Client: The target is a putative anti-sigma-B factor antagonist from Frankiaceae: MRVDAGALTMSVRRSGEDVVIELAGELDTAGRLRFREQIGELLGRGGGTVTVDVAGLRSIDIPGLAALLRADLLLRRVHCELRISSPTPAFAALVHETGLDGRLRVGEAARRH

The starting antibody Fv, numbered sequentially along its heavy (HC) and light (LC) chains, is: VH: QVQLQESGPGLVKPSETLSLTCTVSGFPVRNGLFHWVRQAPGKGLEWLGVIIGGEVPLYNTPFTSRLTISVDTSKNQFSLKLSSVTAADTAVYYCARTKSGALRHWGQGTLVTVSS VL: EIVLTQSPDFQSVTPKEKVTITCRASQSIRDYLHWYQQKPDQSPKLLIKHVSTLLSGIPSRFSGSGSGTDFTLTINSLEAEDAATYYCQQFYEPTSTFGQGTKLEIK

Predicted starting complex, target first:
Amino acid sequence: MRVDAGALTMSVRRSGEDVVIELAGELDTAGRLRFREQIGELLGRGGGTVTVDVAGLRSIDIPGLAALLRADLLLRRVHCELRISSPTPAFAALVHETGLDGRLRVGEAARRH
Amino acid sequence: QVQLQESGPGLVKPSETLSLTCTVSGFPVRNGLFHWVRQAPGKGLEWLGVIIGGEVPLYNTPFTSRLTISVDTSKNQFSLKLSSVTAADTAVYYCARTKSGALRHWGQGTLVTVSS
Amino acid sequence: EIVLTQSPDFQSVTPKEKVTITCRASQSIRDYLHWYQQKPDQSPKLLIKHVSTLLSGIPSRFSGSGSGTDFTLTINSLEAEDAATYYCQQFYEPTSTFGQGTKLEIK
């Protein structure tokens, strides 16, 4: 059975110490719980960079930003860096409006050629 | 209109825990960034911490071992607990809310005195 | 830790004068620098956000400038009601801090 189109889906890729988590859909209540569980599985690895690709998120709100910040705080305890990639204009605007630009490492969407 | 109001005991004994509550009206605590700031008599403002999305606290470094900020979403309140207080913790305590990166809304403040 | 150092700590000024208050950050905070006014026995009041954006209802004699590490609050033609203590604040990363304050008094 397929979930609703708004349900959060995650694709995780690993390369050495680096992990990329691609998010699609919405960080609603159920989605935030699944994201938290995924981050929990990474805490035992130590080191490296976890990149959360948010290009597929259709929307973001303060609870969603808090979930990303919680992940950052947990990963720092195990010496992992969290980065946000592919922010939409709405995502970037919310980060700026809340004053969290310096707290969350939000990258610019860079196309590889 | 967003309004914030601090409440709690005005007198706390040394070594005990200072406990304050901020009641928020006009905006859900879980949907914002809410702060505690204090000011010792005759001194400047000192940022203590923030609770983000009703769930994620960030604390000023000197307070990480003593400070807890928590939320009661059913009452739309957030609270401060500061353990092991001394006379140095005597201050007016303010709660405040971020809008557009800055502390736009402030409570009126409440004086807490730490004294035997 | 980001330290904000204001200058001067205190200034006694004559009405109608131009007043300049500086805030220096120990490292770059980009434009995440805000200014507050606090009158005796009152809560702080936000004057300027993000360096130079005046809040609605703040007189146009107030202005802000700067970037990175060096910031300035200017009061062009001081009024008696501007006697207060002024604070800069950063909320960049990882925690927020305030400057130590600048007290302005009217002669």

Consultant: All structures and binding effects here are computed, not measured.

Client: Does the first step, HC Leu33Asn, weaken binding?

Consultant: Yes, predicted binding falls sharply. Leucine rests against target Ile62 and Thr98, whereas the variant cannot be placed reliably on the target. A polar amide probably suits this largely nonpolar patch poorly.

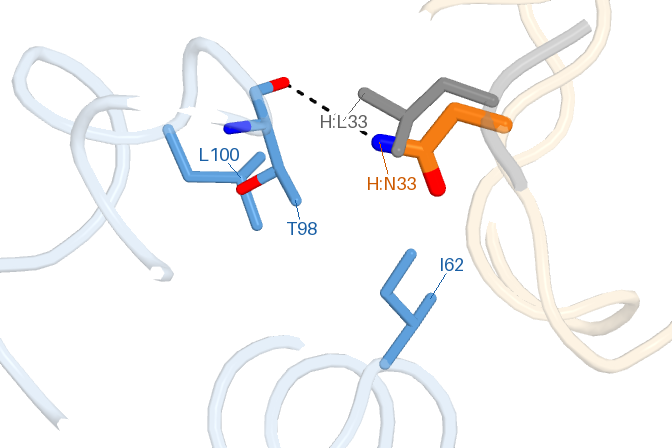
HC Leu33Asn near target Ile62, Thr98 and Leu100, with the old side chain gray, the new orange and target residues blue. In every panel, a dashed line is a polar contact in that particular model; a bond that most other predictions lack is treated as absent in the text.

Client: Is LC Phe91His a gain, a loss or neutral?

Consultant: A predicted gain, and it enters the working design. Phenylalanine only grazes target Thr98 and Gly99. Histidine settles against Gly99, while LC Pro94 gains contact with target Leu100 and Arg103. The benefit may lie in how this particular loop sits.

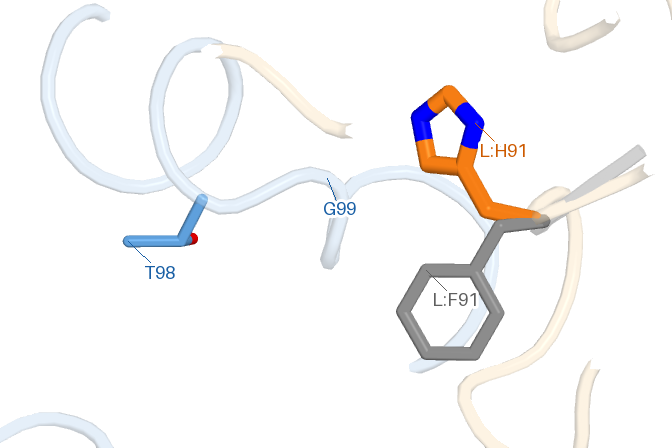
LC Phe91His near target Thr98 and Gly99.

Client: What is the net effect of HC Val56Trp?

Consultant: A net loss in predicted binding. Tryptophan keeps valine's contacts with target Ala66, Leu69 and Arg70 and adds Leu73, while HC Glu55 gains a salt bridge to target Arg32. Those additions don't explain the loss, though the large ring may fit awkwardly against the helix.

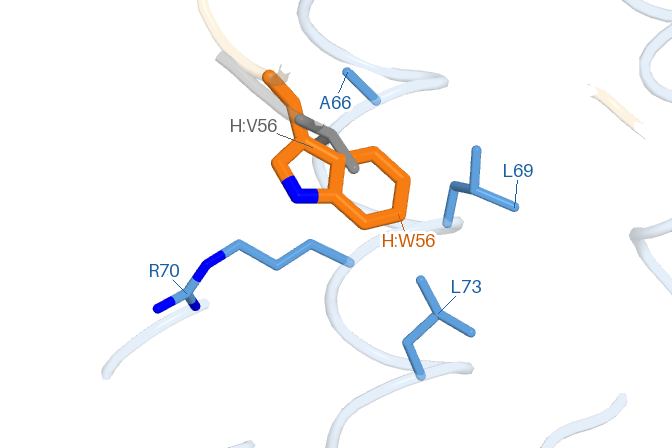
HC Val56Trp near target Ala66, Leu69, Arg70 and Leu73.

Client: How does LC Arg30Gly fare against the working design?

Consultant: About equally in the predictions, so arginine stays. Its glancing contacts with target Asp101 and Gly102 vanish with glycine and seem dispensable.

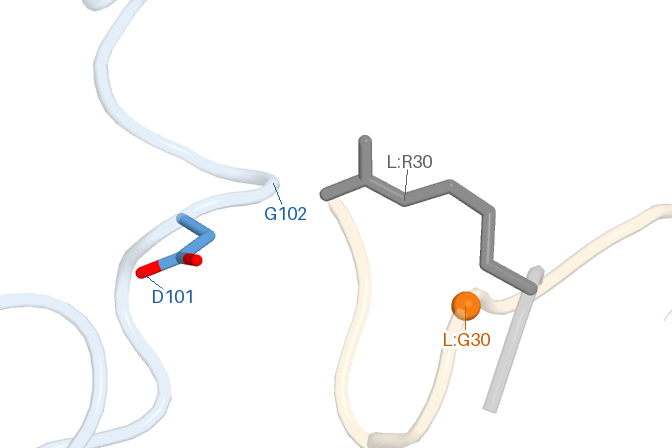
LC Arg30Gly near target Asp101 and Gly102.

Client: Rate HC Asn31Ser together with LC Arg30Gly for affinity.

Consultant: Most likely null, as modelled, and neither is kept. Serine skims target Ile62 and Pro63 just as asparagine does. Glycine again has no lasting contact, and LC Tyr32 stops packing against target Asp101, at no apparent cost.

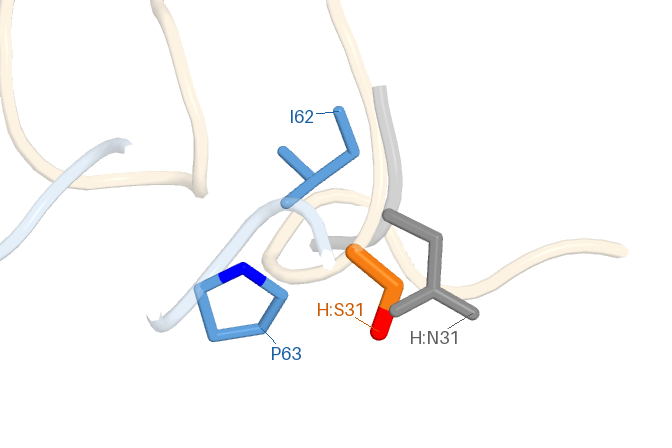
HC Asn31Ser near target Ile62 and Pro63.

Client: What should LC Tyr32His do to complex formation?

Consultant: It is predicted to favour it, and joins the working design. Both rings hydrogen-bond to target Asp101, but the packing shifts from Asp101 to target His96. LC Asp31 also gains packing and a hydrogen bond with His96, so a smaller residue may let its neighbour approach.

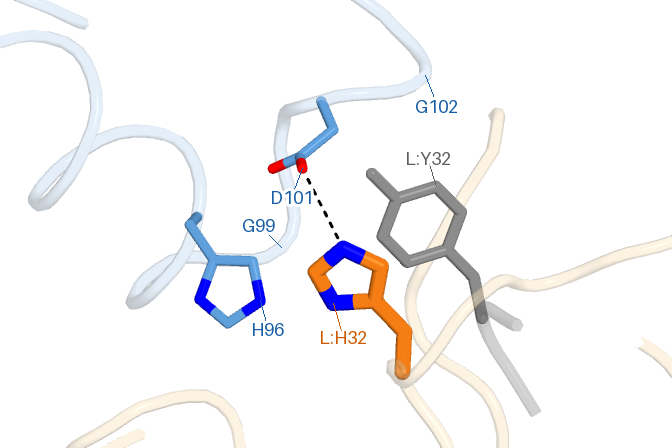
LC Tyr32His near target His96, Gly99, Asp101 and Gly102.

Client: Does the next step, LC Tyr92Asn, weaken binding?

Consultant: No, predicted binding looks unaffected, so tyrosine stays. Its packing against target Asp101 and Gly102 gives way to faint contacts with those residues and Gly99, suggesting that the ring contributes little.

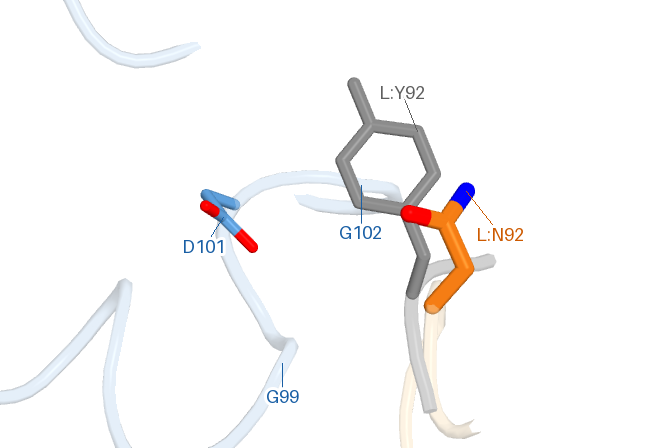
LC Tyr92Asn near target Gly99, Asp101 and Gly102.

Client: Would you label LC Asp31Arg a gain, a loss or neutral?

Consultant: A predicted loss, so the working design keeps aspartate. Its hydrogen bond and packing with target His96 disappear in the variant, arginine finds no stable partner, and LC His91 loses contact with target Gly99. A short carboxylate can accept a hydrogen bond from histidine, which probably makes it a better match than a long cation.

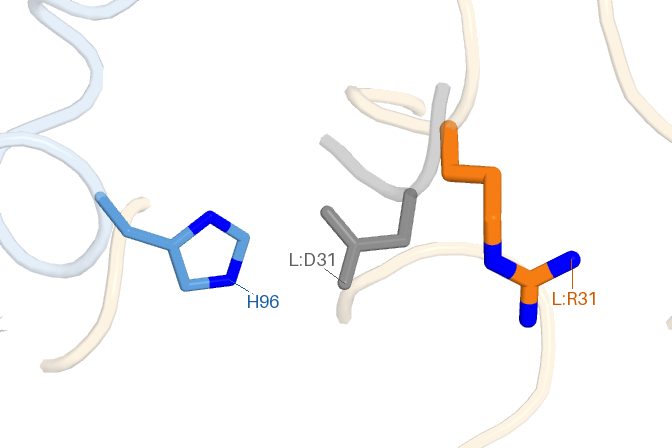
LC Asp31Arg near target His96.

Client: What is the net effect of HC Gly101Ala?

Consultant: None is predicted, and glycine stays. The hydrogen bond to target Glu97 joins the two backbones and survives the added methyl. LC Asp31 and His32 lose their packing against target His96 without evident penalty.

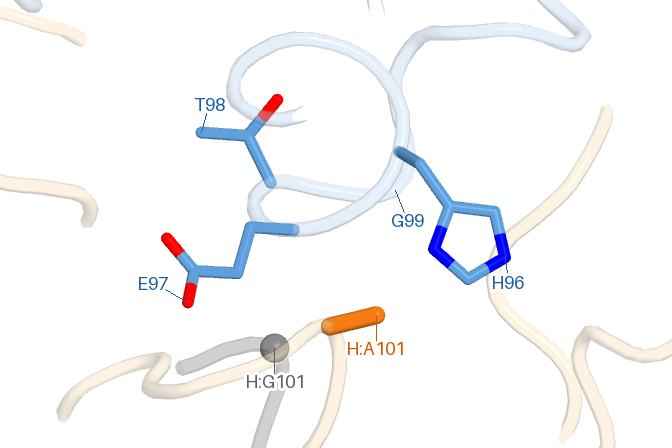
HC Gly101Ala near target His96, Glu97, Thr98 and Gly99.

Client: How does HC Asn31Met with HC Ile52Met fare?

Consultant: Far worse in the predictions. Asparagine lightly touches target Ile62 and Pro63, and isoleucine brushes target Ala66, Leu69 and Leu100. The variant yields no trustworthy bound structure. Longer side chains may crowd the helix, but neither substitution can be blamed alone.

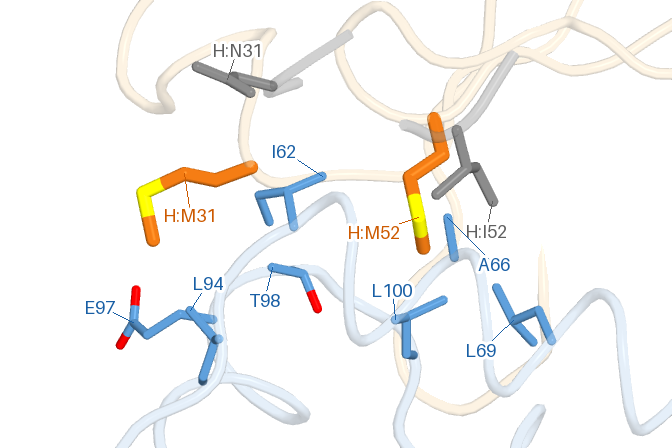
HC Asn31Met and Ile52Met near target residues including Ile62, Ala66, Leu69 and Leu100.

Client: Rate LC Glu93Asp with LC Pro94Gly for affinity.

Consultant: Most likely positive, as computed, and both are carried forward. Aspartate keeps glutamate's packing against target Gly102 and adds a backbone hydrogen bond to target Arg103. Where proline has no persistent contact, glycine bonds backbone to backbone with target Gly99, and LC Tyr92 now does likewise with target Asp101. Replacing proline frees an amide NH and loosens the chain, which may help the loops pair, although the credit belongs to both substitutions together.

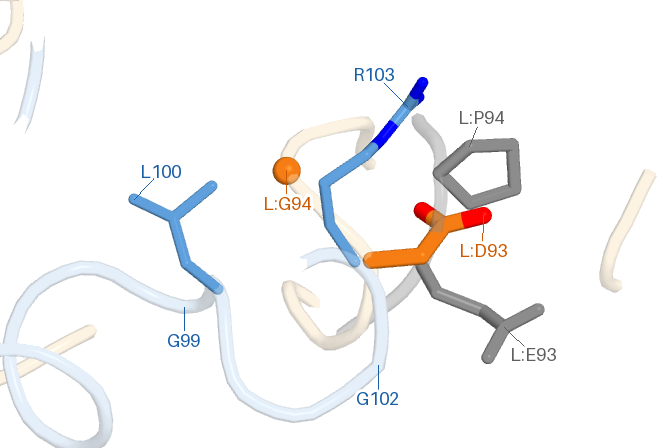
LC Glu93Asp and Pro94Gly near target Gly99, Leu100, Gly102 and Arg103.

Client: How should HC Glu55Asp affect complex formation?

Consultant: It is predicted to leave it unchanged, so glutamate stays. A salt bridge to target Arg36 is exchanged for a salt bridge and backbone hydrogen bond to target Arg70, apparently an even trade.

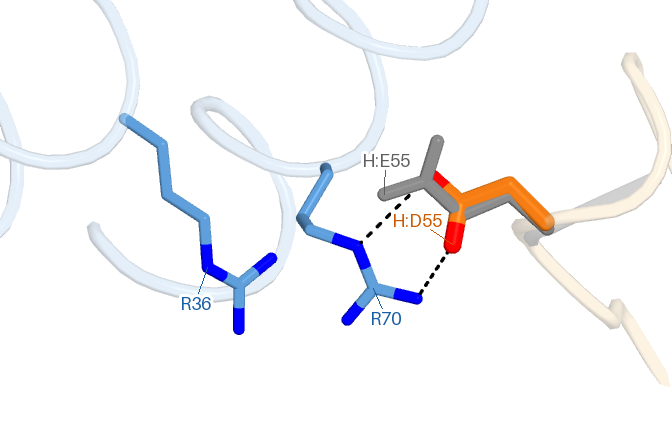
HC Glu55Asp near target Arg36 and Arg70.

Client: Does HC Arg30Phe weaken binding?

Consultant: No, modelled binding looks unaffected, and arginine stays. It lies near another positive charge, target Arg32, while phenylalanine just brushes target Pro63. Any repulsion relieved seems minor.

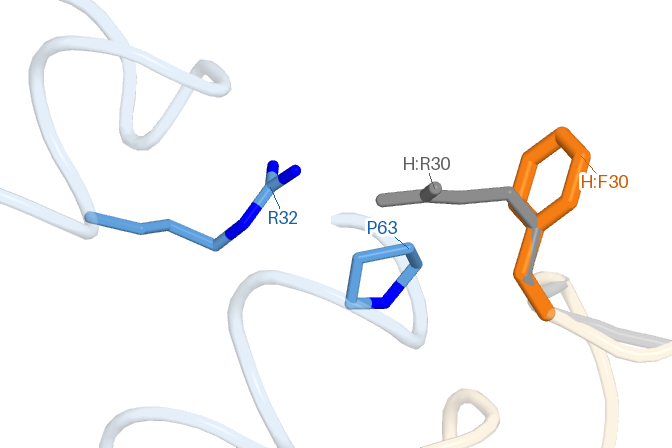
HC Arg30Phe near target Arg32 and Pro63.

Client: Is the reversion LC His91Phe a gain, a loss or neutral?

Consultant: Neutral by prediction, so histidine remains. Phenylalanine keeps the contact with target Gly99 and adds Thr98. It only grazes these in the starting design, so the intervening substitutions may have made either ring suitable.

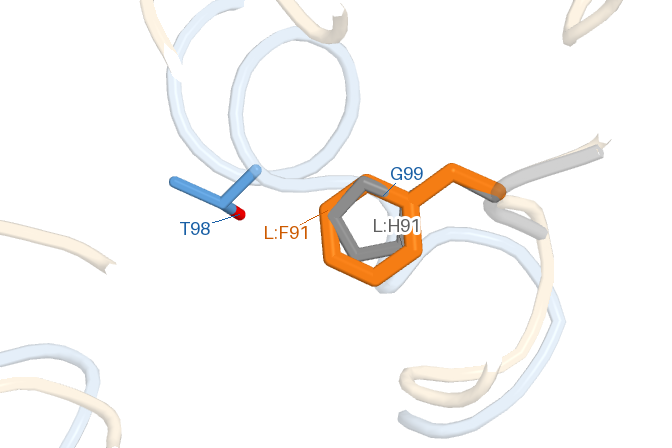
LC His91Phe near target Thr98 and Gly99.

Client: What is the net effect of HC Gly53Lys?

Consultant: A large loss in predicted binding. Glycine just reaches target Ile62 and Ala66. Lysine presses against Ile62 and Pro63, but HC Leu33 loses target Ile62, HC Glu55 loses its bridge to target Arg36, and HC Val56 loses target Arg70. The long, charged side chain probably displaces its neighbours.

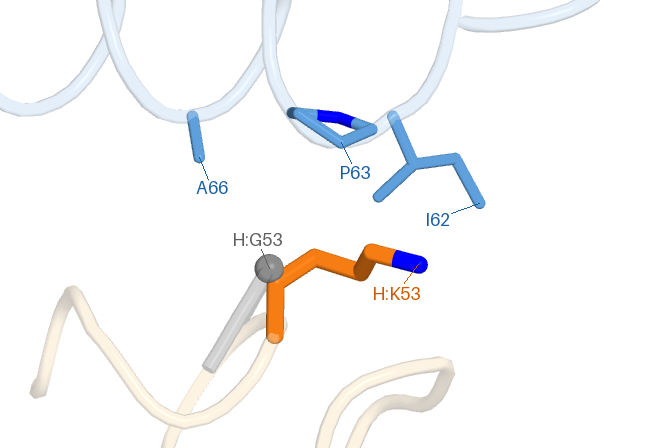
HC Gly53Lys near target Ile62, Pro63 and Ala66.

Client: How does LC His32Ser fare?

Consultant: About equally, as modelled, and histidine stays. Its packing against target His96 and Asp101 and its hydrogen bond to Asp101 shrink to a faint touch on Asp101. LC Asp31 also loses packing against His96. The earlier gain may therefore owe more to removing tyrosine than to histidine's own contacts.

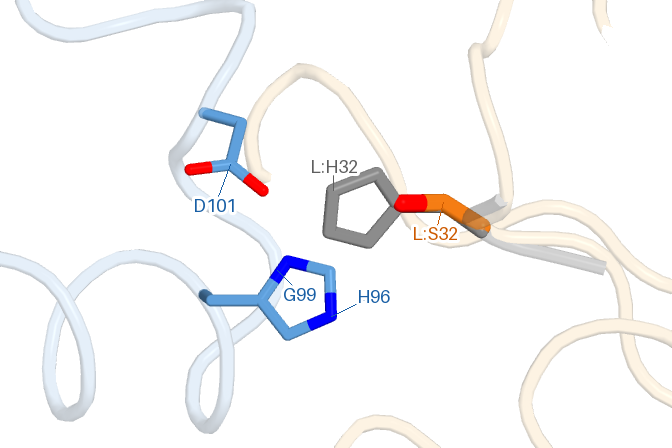
LC His32Ser near target His96, Gly99 and Asp101.

Client: Rate HC Gly101Ser for affinity.

Consultant: Most likely null in the predictions, so glycine stays. Serine preserves the backbone bond to target Glu97 and also leans against it, with no apparent benefit.

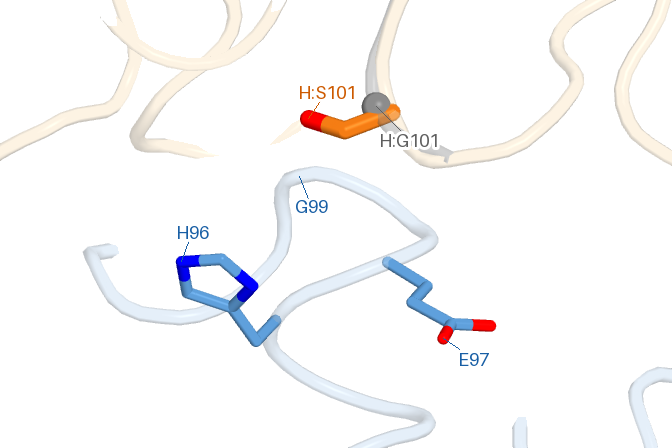
HC Gly101Ser near target His96, Glu97 and Gly99.

Client: Which design is best overall?

Consultant: The one carrying LC Tyr32His, Phe91His, Glu93Asp and Pro94Gly. Its interface is confidently modelled, and its predicted binding is far better than the start's. Its sequence is: VH: QVQLQESGPGLVKPSETLSLTCTVSGFPVRNGLFHWVRQAPGKGLEWLGVIIGGEVPLYNTPFTSRLTISVDTSKNQFSLKLSSVTAADTAVYYCARTKSGALRHWGQGTLVTVSS VL: EIVLTQSPDFQSVTPKEKVTITCRASQSIRDHLHWYQQKPDQSPKLLIKHVSTLLSGIPSRFSGSGSGTDFTLTINSLEAEDAATYYCQQHYDGTSTFGQGTKLEIK

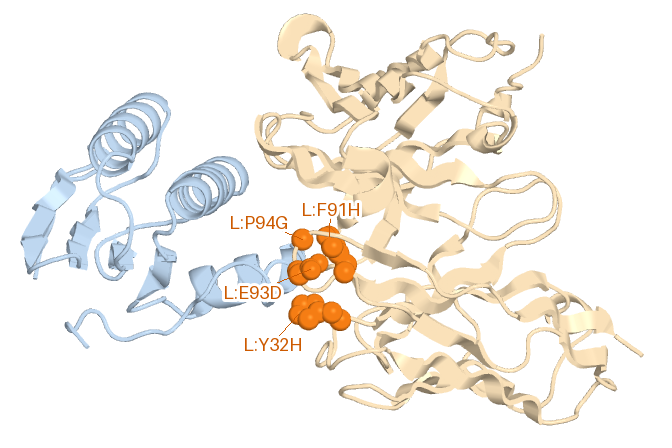
The final complex, with the target pale blue, the binder pale orange and side chains that differ from the start as orange spheres.

Client: What does this target want from a binder?

Consultant: Along the target helix from Ile62 to Leu73, the predictions favour moderately sized hydrophobic side chains at HC Leu33 and Val56, with glycine at HC 53. HC Leu58 and LC His50 also contact the target but are untested.

Along target His96 to Arg103, the predictions favour aspartate at LC 31, a residue smaller than tyrosine at LC 32, and backbone pairing from the loop carrying LC Asp93 and Gly94. In that setting, LC 91 accepts histidine or phenylalanine. Either acid serves at HC 55, as does glycine, alanine or serine at HC 101.

They disfavour asparagine at HC 33, lysine at HC 53, tryptophan at HC 56, paired methionines at HC 31 and 52, and arginine at LC 31.